# Fitting an antibody to a charged site on a phage terminase subunit

Lysine and arginine pose a double problem for a binder: their tips are charged, but their long stems are greasy. Both occur at this site on a putative P27-family phage terminase small subunit from Bacillales, where an N-terminal loop meets helices that mix charged and hydrophobic side chains. All structures and binding changes described here were predicted by computer, not measured.

Target: MAHEYKPKNIRKKAAKDVFYTLANELEKVNKLNDKTYLIINNFALLEQIKLDLIDDIRARGVVELFKNGSQEMMRDNKSVDKVMNTIERQRRLLAELRLTPASEREIVGMVATVEESDEFEKY

Starting antibody Fv: VH: QVQLVQSGAEVKKPGASVKVSCKGSGYTFTDHNIHWVRQAPGQRLEWIGEIDPLMRVTYYNQKFKGRVTLTVDISASTAYMELSSLRSEDTAVYYCARDSDTGSDNNGIGVWGQGTLVTVSS VL: DVVMTQSPLSLPVTPGEPASISCRSSQSVSFNGEYTLLNWYLQKPGQSPQLLIYGASNRFSGVPDRFSGSGSGTDFTLKISRVEAEDVGVYYCMQDRFIPETFGQGTKVEIK

A model of the two together, with the target as the first chain:
């Protein structure tokens, strides 16, 4: 790599892919710096968390049976709300990147495709 | 127990190449970057480069650009450093080392191999 | 390249006494004010380096509490509160904020 920035606290391949893709795009337009690094690293961390939450939703569904003693009821899987919060945080990070280079549309388009896929898979 | 075990000492002539191996055990090989560092006799430690074994992303000291290649064989949990066009000043002990357990940038390089002496002489 | 400068280069000590090693970098190795990419290593005679301190001040697992690190930006200090015979060797500071990652010259600590 020609740049000094490495993924931090990211172990999943898909999340590392996102980090390096964003870093490479920012480097191409000379916008990879400490600020944009923090943004893309936080974005990749959220991607990793989102993937874990999606795995939980796939295992338990969007609603779950909840038992409290002898009572049973259906309730929302809390991971669904957490995924939605993660997507919104990622959107805010992308908005911060849009204050930077001419390649802004390309970066947002790539990430937005991933986010749209995640939303549709739940339903 | 985390260990890095390197290949044995090598004697090479100027212009040759050397390939040093570094086998990791006791941890998930793809979770940590592998660094390569050398120490010529009586000199300070010198960083050569590092590799992310999961992504196969490499970082090189530009001093060695064009002469060094870092690779991994994930199925063997082994990293390799190949240095070509050897010169007498490349005589050194070559270390592989793994970053520390948490993957944090603040954790430094925590696990070192035993070193491999490479001697370049005519 | 970031130049790391250690002082002193040779440090004879009496067992039981404190020791202090200085390291100065040619550029700040603190990242965005949040963490410092400065590490300390000990290379005992005939051995590979071993990590003592990471992030300027954090002791690595298994390192005795007589070792402490401090500093930020460009000026760093490693202290040994009571030197023991097993502490002899060469101490290196190292920065890993910038590529290439760079080491200081080393400080040889030995018993007088």

Numbering is sequential along each chain. Antibody residues are marked heavy or light, and all others belong to the target. Each mutant was compared with the baseline, the best design up to that point.

## The heavy-chain loops

Heavy Asp105Phe was a predicted upgrade to binding and became the baseline. The aspartate, in CDR-H3, had no consistent partner, whereas the phenylalanine lay against Lys8 in the target's loop and the helical residues Tyr37 and Leu38. A nonpolar side chain probably suited this patch of lysine stem, ring and hydrocarbon. Light Asn32 also gained packing and a backbone hydrogen bond with Asp34.

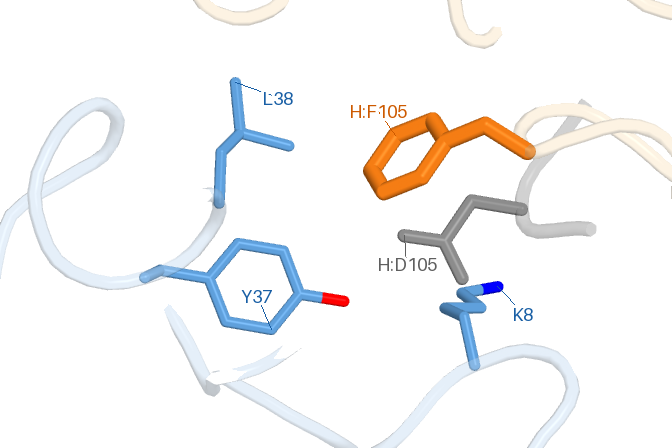
Heavy Asp105Phe near Lys8, Tyr37 and Leu38, with the old binder laid onto the new pose (old side chain gray, new orange, target residues blue). In every panel, a dashed line is a polar contact in that particular model; the text goes by what most predictions agree on, which may be fewer bonds.

Heavy Asp31Ala made the modelled interaction neither stronger nor weaker and was not kept. In the baseline, this CDR-H1 aspartate rested against Arg11. Alanine preserved that contact and made a backbone hydrogen bond to the arginine, suggesting that the negative charge was dispensable.

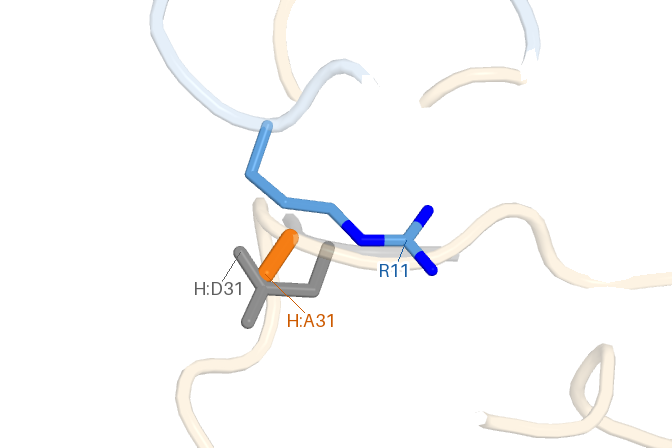
Heavy Asp31Ala beside the target's Arg11.

The predicted effect of heavy Leu54Tyr on binding was strongly negative. The CDR-H2 leucine had leaned on the helical Lys13 and Lys16. The mutant could not be placed reliably on the target, so crowding by the larger ring is only a possible explanation.

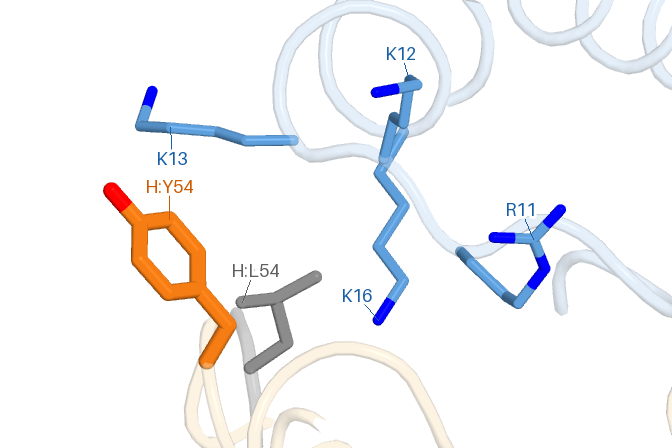
Heavy Leu54Tyr with the target's Arg11, Lys12, Lys13 and Lys16.

For heavy Asp52Tyr, the computed verdict was a large loss. This CDR-H2 aspartate had formed a salt bridge with Lys16, which neutral tyrosine cannot reproduce. The mutant's binding geometry was uncertain, and the cost of lost charge could not be separated from that of added bulk.

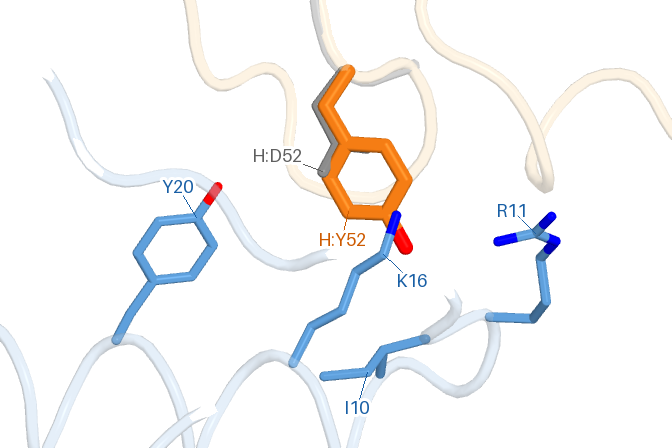
Heavy Asp52Tyr laid onto the earlier design's pose, near Ile10, Arg11, Lys16 and Tyr20.

Given heavy Phe105Leu, the mutant was expected to bind about as well as the baseline, so phenylalanine stayed. Leucine still reached Lys8 and Tyr37, though not Leu38. The position apparently rewarded hydrophobic contact without requiring a ring.

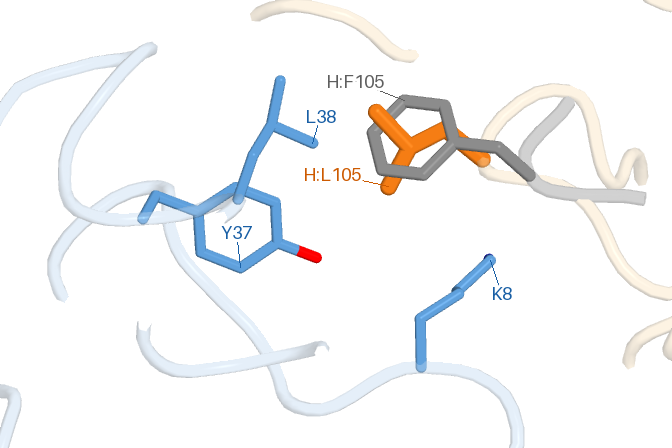
Heavy Phe105Leu with the target's Lys8, Tyr37 and Leu38.

Heavy Leu54Asp amounted to a downgrade in predicted binding. Aspartate kept the Lys13 contact and replaced packing against Lys16 with a salt bridge. However, heavy Met55 lost Lys13, light Phe31 lost Tyr5, and light Asn32 lost its hydrogen bond to Asp34. The new charge pair may not have repaid those losses and the cost of stripping water from a carboxylate, especially with heavy Asp52 already serving Lys16.

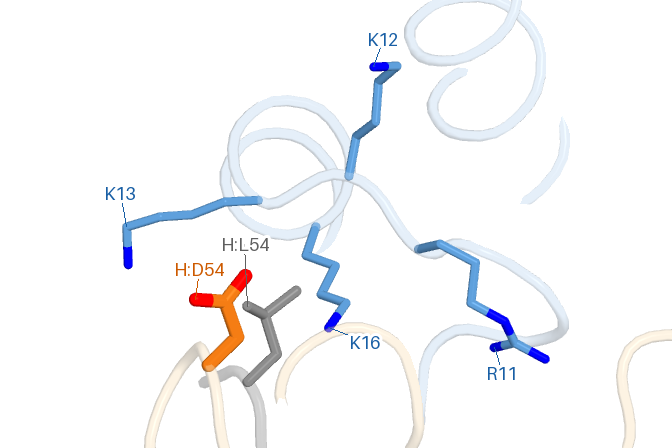
Heavy Leu54Asp with the target's Arg11, Lys12, Lys13 and Lys16.

## CDR-L1 and CDR-H2 along the helices

Relative to the baseline, light Phe31Leu made the predicted interaction stronger, and it was carried forward. This CDR-L1 position gave up Tyr5 but held on to Asp34, Tyr37 and Leu38. Meanwhile, heavy Phe105 reached Asn41 and light Arg97 gained a salt bridge with Glu4. Because light position 31 and heavy position 105 shared Tyr37 and Leu38, the smaller side chain may have let both chains settle more comfortably.

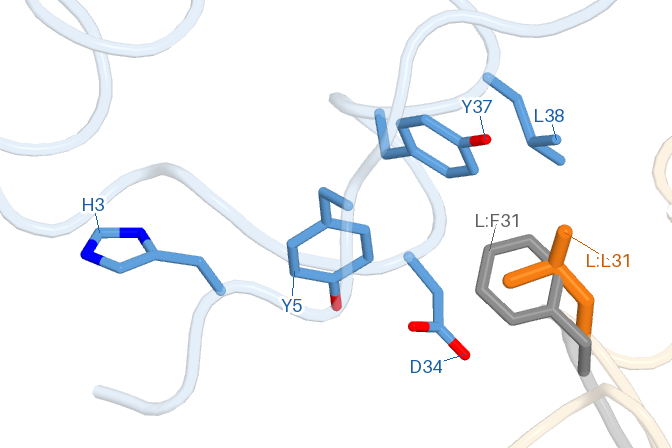
Light Phe31Leu with the target's His3, Tyr5, Asp34, Tyr37 and Leu38.

The computed effect of heavy Leu54Lys was neutral, and the baseline stood. Leucine by now touched only Lys13. Lysine kept that contact, lay along Arg11 and hydrogen-bonded to its backbone, while the bridge from light Arg97 to Glu4 disappeared. Its flexible stem may explain how a positive residue was tolerated among positive neighbours.

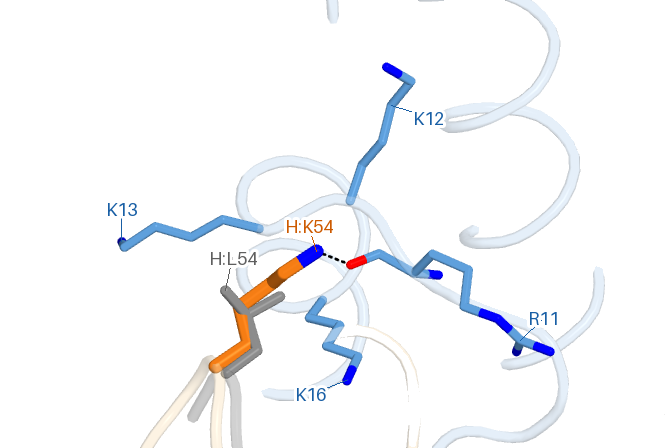
Heavy Leu54Lys with the target's Arg11, Lys12, Lys13 and Lys16.

For heavy Leu54Ile, the prediction was neither gain nor loss, so leucine remained. Isoleucine met Lys13 just as leucine had, suggesting that the placement of the branch mattered little.

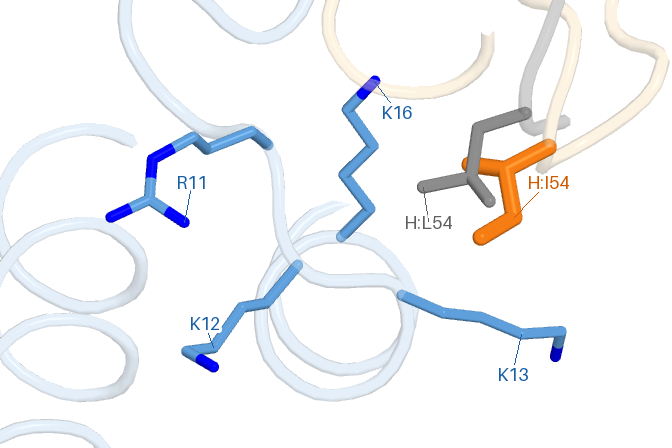
Heavy Leu54Ile with the target's Arg11, Lys12, Lys13 and Lys16.

With light Leu31Ile, the mutant was expected to match the baseline, and the edit was set aside. Both isomers covered Asp34, Tyr37 and Leu38, consistent with a surface that accepted either medium-sized aliphatic shape.

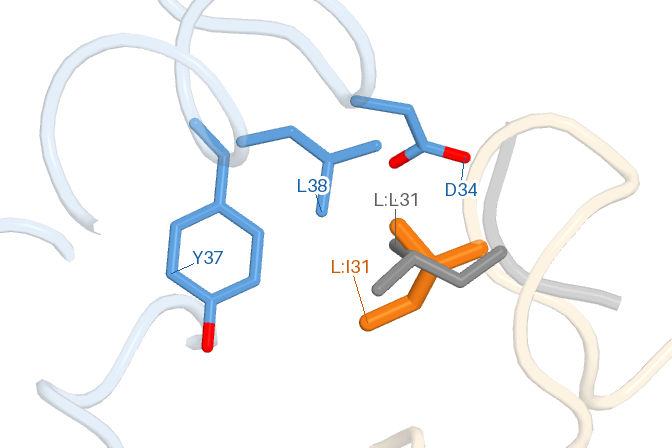
Light Leu31Ile with the target's Asp34, Tyr37 and Leu38.

## The basic stretch from Arg11 to Lys16

Heavy Leu54Val was a neutral edit for predicted binding and was not adopted. Valine touched Lys16 as well as Lys13, but heavy Asp101 lost its salt bridge with Arg11 and light Asn32 its hydrogen bond to Asp34. These changes may have roughly cancelled.

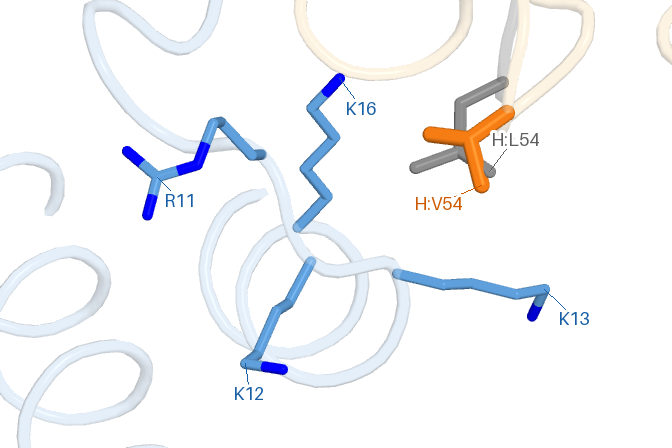
Heavy Leu54Val with the target's Arg11, Lys12, Lys13 and Lys16.

Heavy Asp31Gly left the modelled interaction about as strong as before, and aspartate stayed. Lacking a side chain, glycine only grazed Arg11, and the hydrogen bond from light Asn32 to Asp34 was again lost. Together with the alanine mutant, this suggested that the side chain at heavy position 31 contributed little.

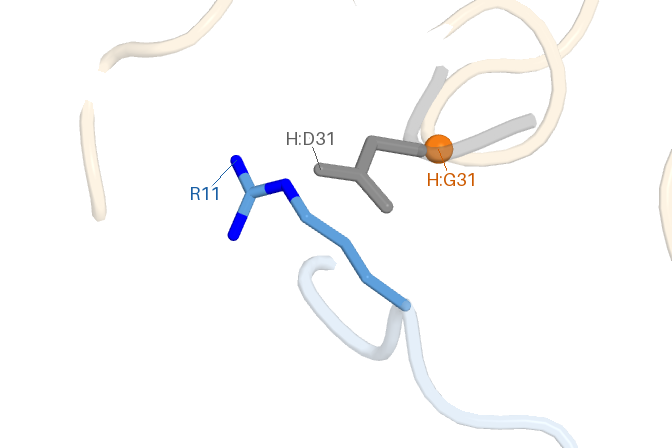
Heavy Asp31Gly beside the target's Arg11.

## In and around CDR-L1

The predicted effect of light Val29Leu on binding was positive, and the mutant became the baseline. Neither residue made lasting contact with the target, so the benefit was presumably indirect, perhaps through a shift in CDR-L1. Heavy Phe105 gained a backbone hydrogen bond to Lys8, and light Val2 in the framework met Met1. Less favorably, Glu4 lost its bridge to light Arg97 and came near the like-charged heavy Glu50. The contacts alone did not explain the net gain.

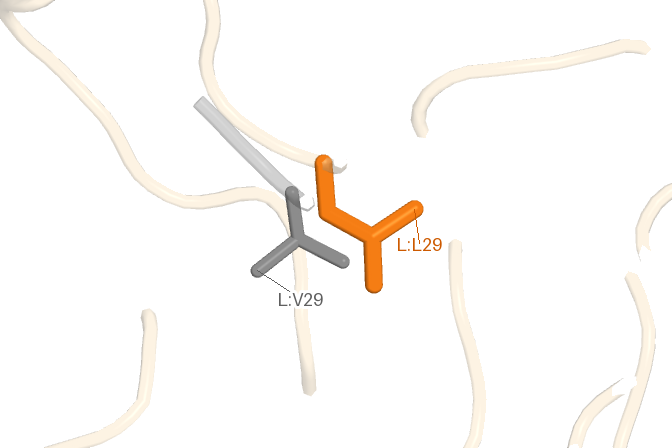
Light Val29Leu, with no target residue close enough to be drawn.

For light Asn32Gln, the computed verdict was a loss. Glutamine still lay against Asp34, Lys35 and Leu38 but lacked the backbone hydrogen bond to Asp34. Met1 also lost contact with light Val2, light Gln27 and light Phe98. Since neutral mutants had shed the same hydrogen bond, the extra methylene may have done its harm through the wider rearrangement.

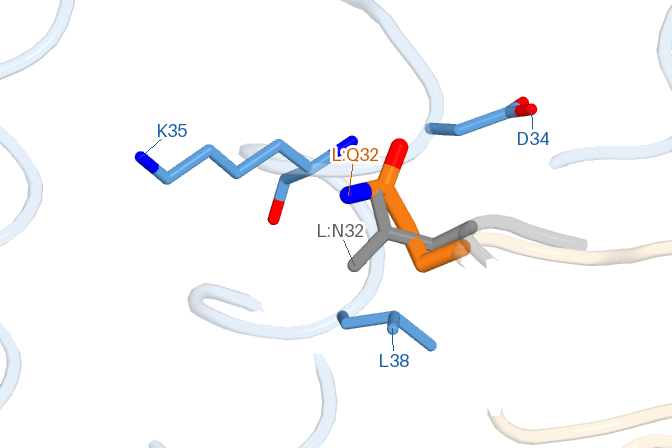
Light Asn32Gln with the target's Asp34, Lys35 and Leu38.

Given light Leu31Phe, the mutant was expected to fall far short of the baseline in binding. The restored ring regained Tyr5 and kept Asp34, Tyr37 and Leu38. Yet heavy Phe105 lost Asn41, and both it and heavy Asn107 lost hydrogen bonds to Lys8. As the earlier comparison had suggested, a ring here seemed to gain local contact at the expense of CDR-H3.

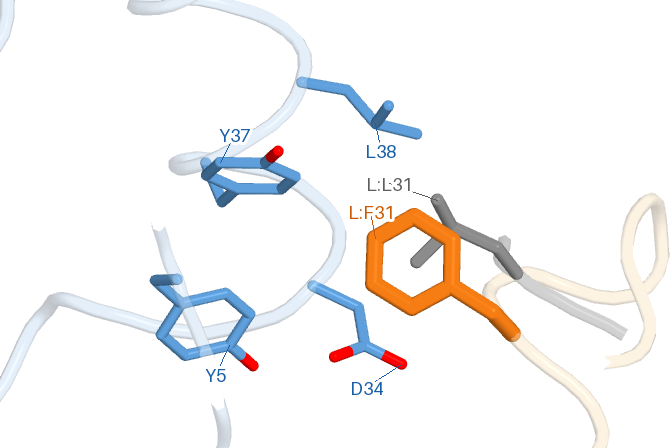
Light Leu31Phe with the target's Tyr5, Asp34, Tyr37 and Leu38.

## The whole interface

The best design combined heavy Asp105Phe with light Val29Leu/Phe31Leu. It was predicted to bind far better than the start, and its interface was modelled with confidence.

Final sequence: VH: QVQLVQSGAEVKKPGASVKVSCKGSGYTFTDHNIHWVRQAPGQRLEWIGEIDPLMRVTYYNQKFKGRVTLTVDISASTAYMELSSLRSEDTAVYYCARDSDTGSFNNGIGVWGQGTLVTVSS VL: DVVMTQSPLSLPVTPGEPASISCRSSQSLSLNGEYTLLNWYLQKPGQSPQLLIYGASNRFSGVPDRFSGSGSGTDFTLKISRVEAEDVGVYYCMQDRFIPETFGQGTKVEIK

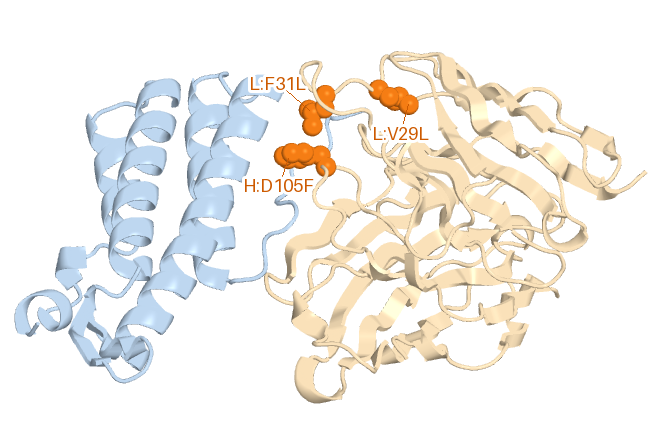
The final complex, with the target pale blue, the antibody pale orange and the side chains that differ from the start as orange spheres.

The predictions favored hydrophobic cover for Tyr37 and Leu38 from both chains: phenylalanine or leucine at heavy position 105, and leucine or isoleucine at light position 31. Nearby, they preferred leucine at light position 29 and asparagine at light position 32. Heavy Asp52 was best left paired with Lys16. Heavy Glu50, heavy Asp101 and light Arg97 formed salt bridges with Lys6, Arg11 and Asp34 respectively, while heavy Met55, heavy Val57 and heavy Tyr59 engaged Tyr20, although none of these positions was varied.

Heavy position 31 tolerated alanine and glycine, and heavy position 54 accepted branched aliphatic residues or lysine. The predictions argued against tyrosine at heavy positions 52 and 54, aspartate at heavy position 54, glutamine at light position 32 and phenylalanine at light position 31, even where such a residue added a contact of its own.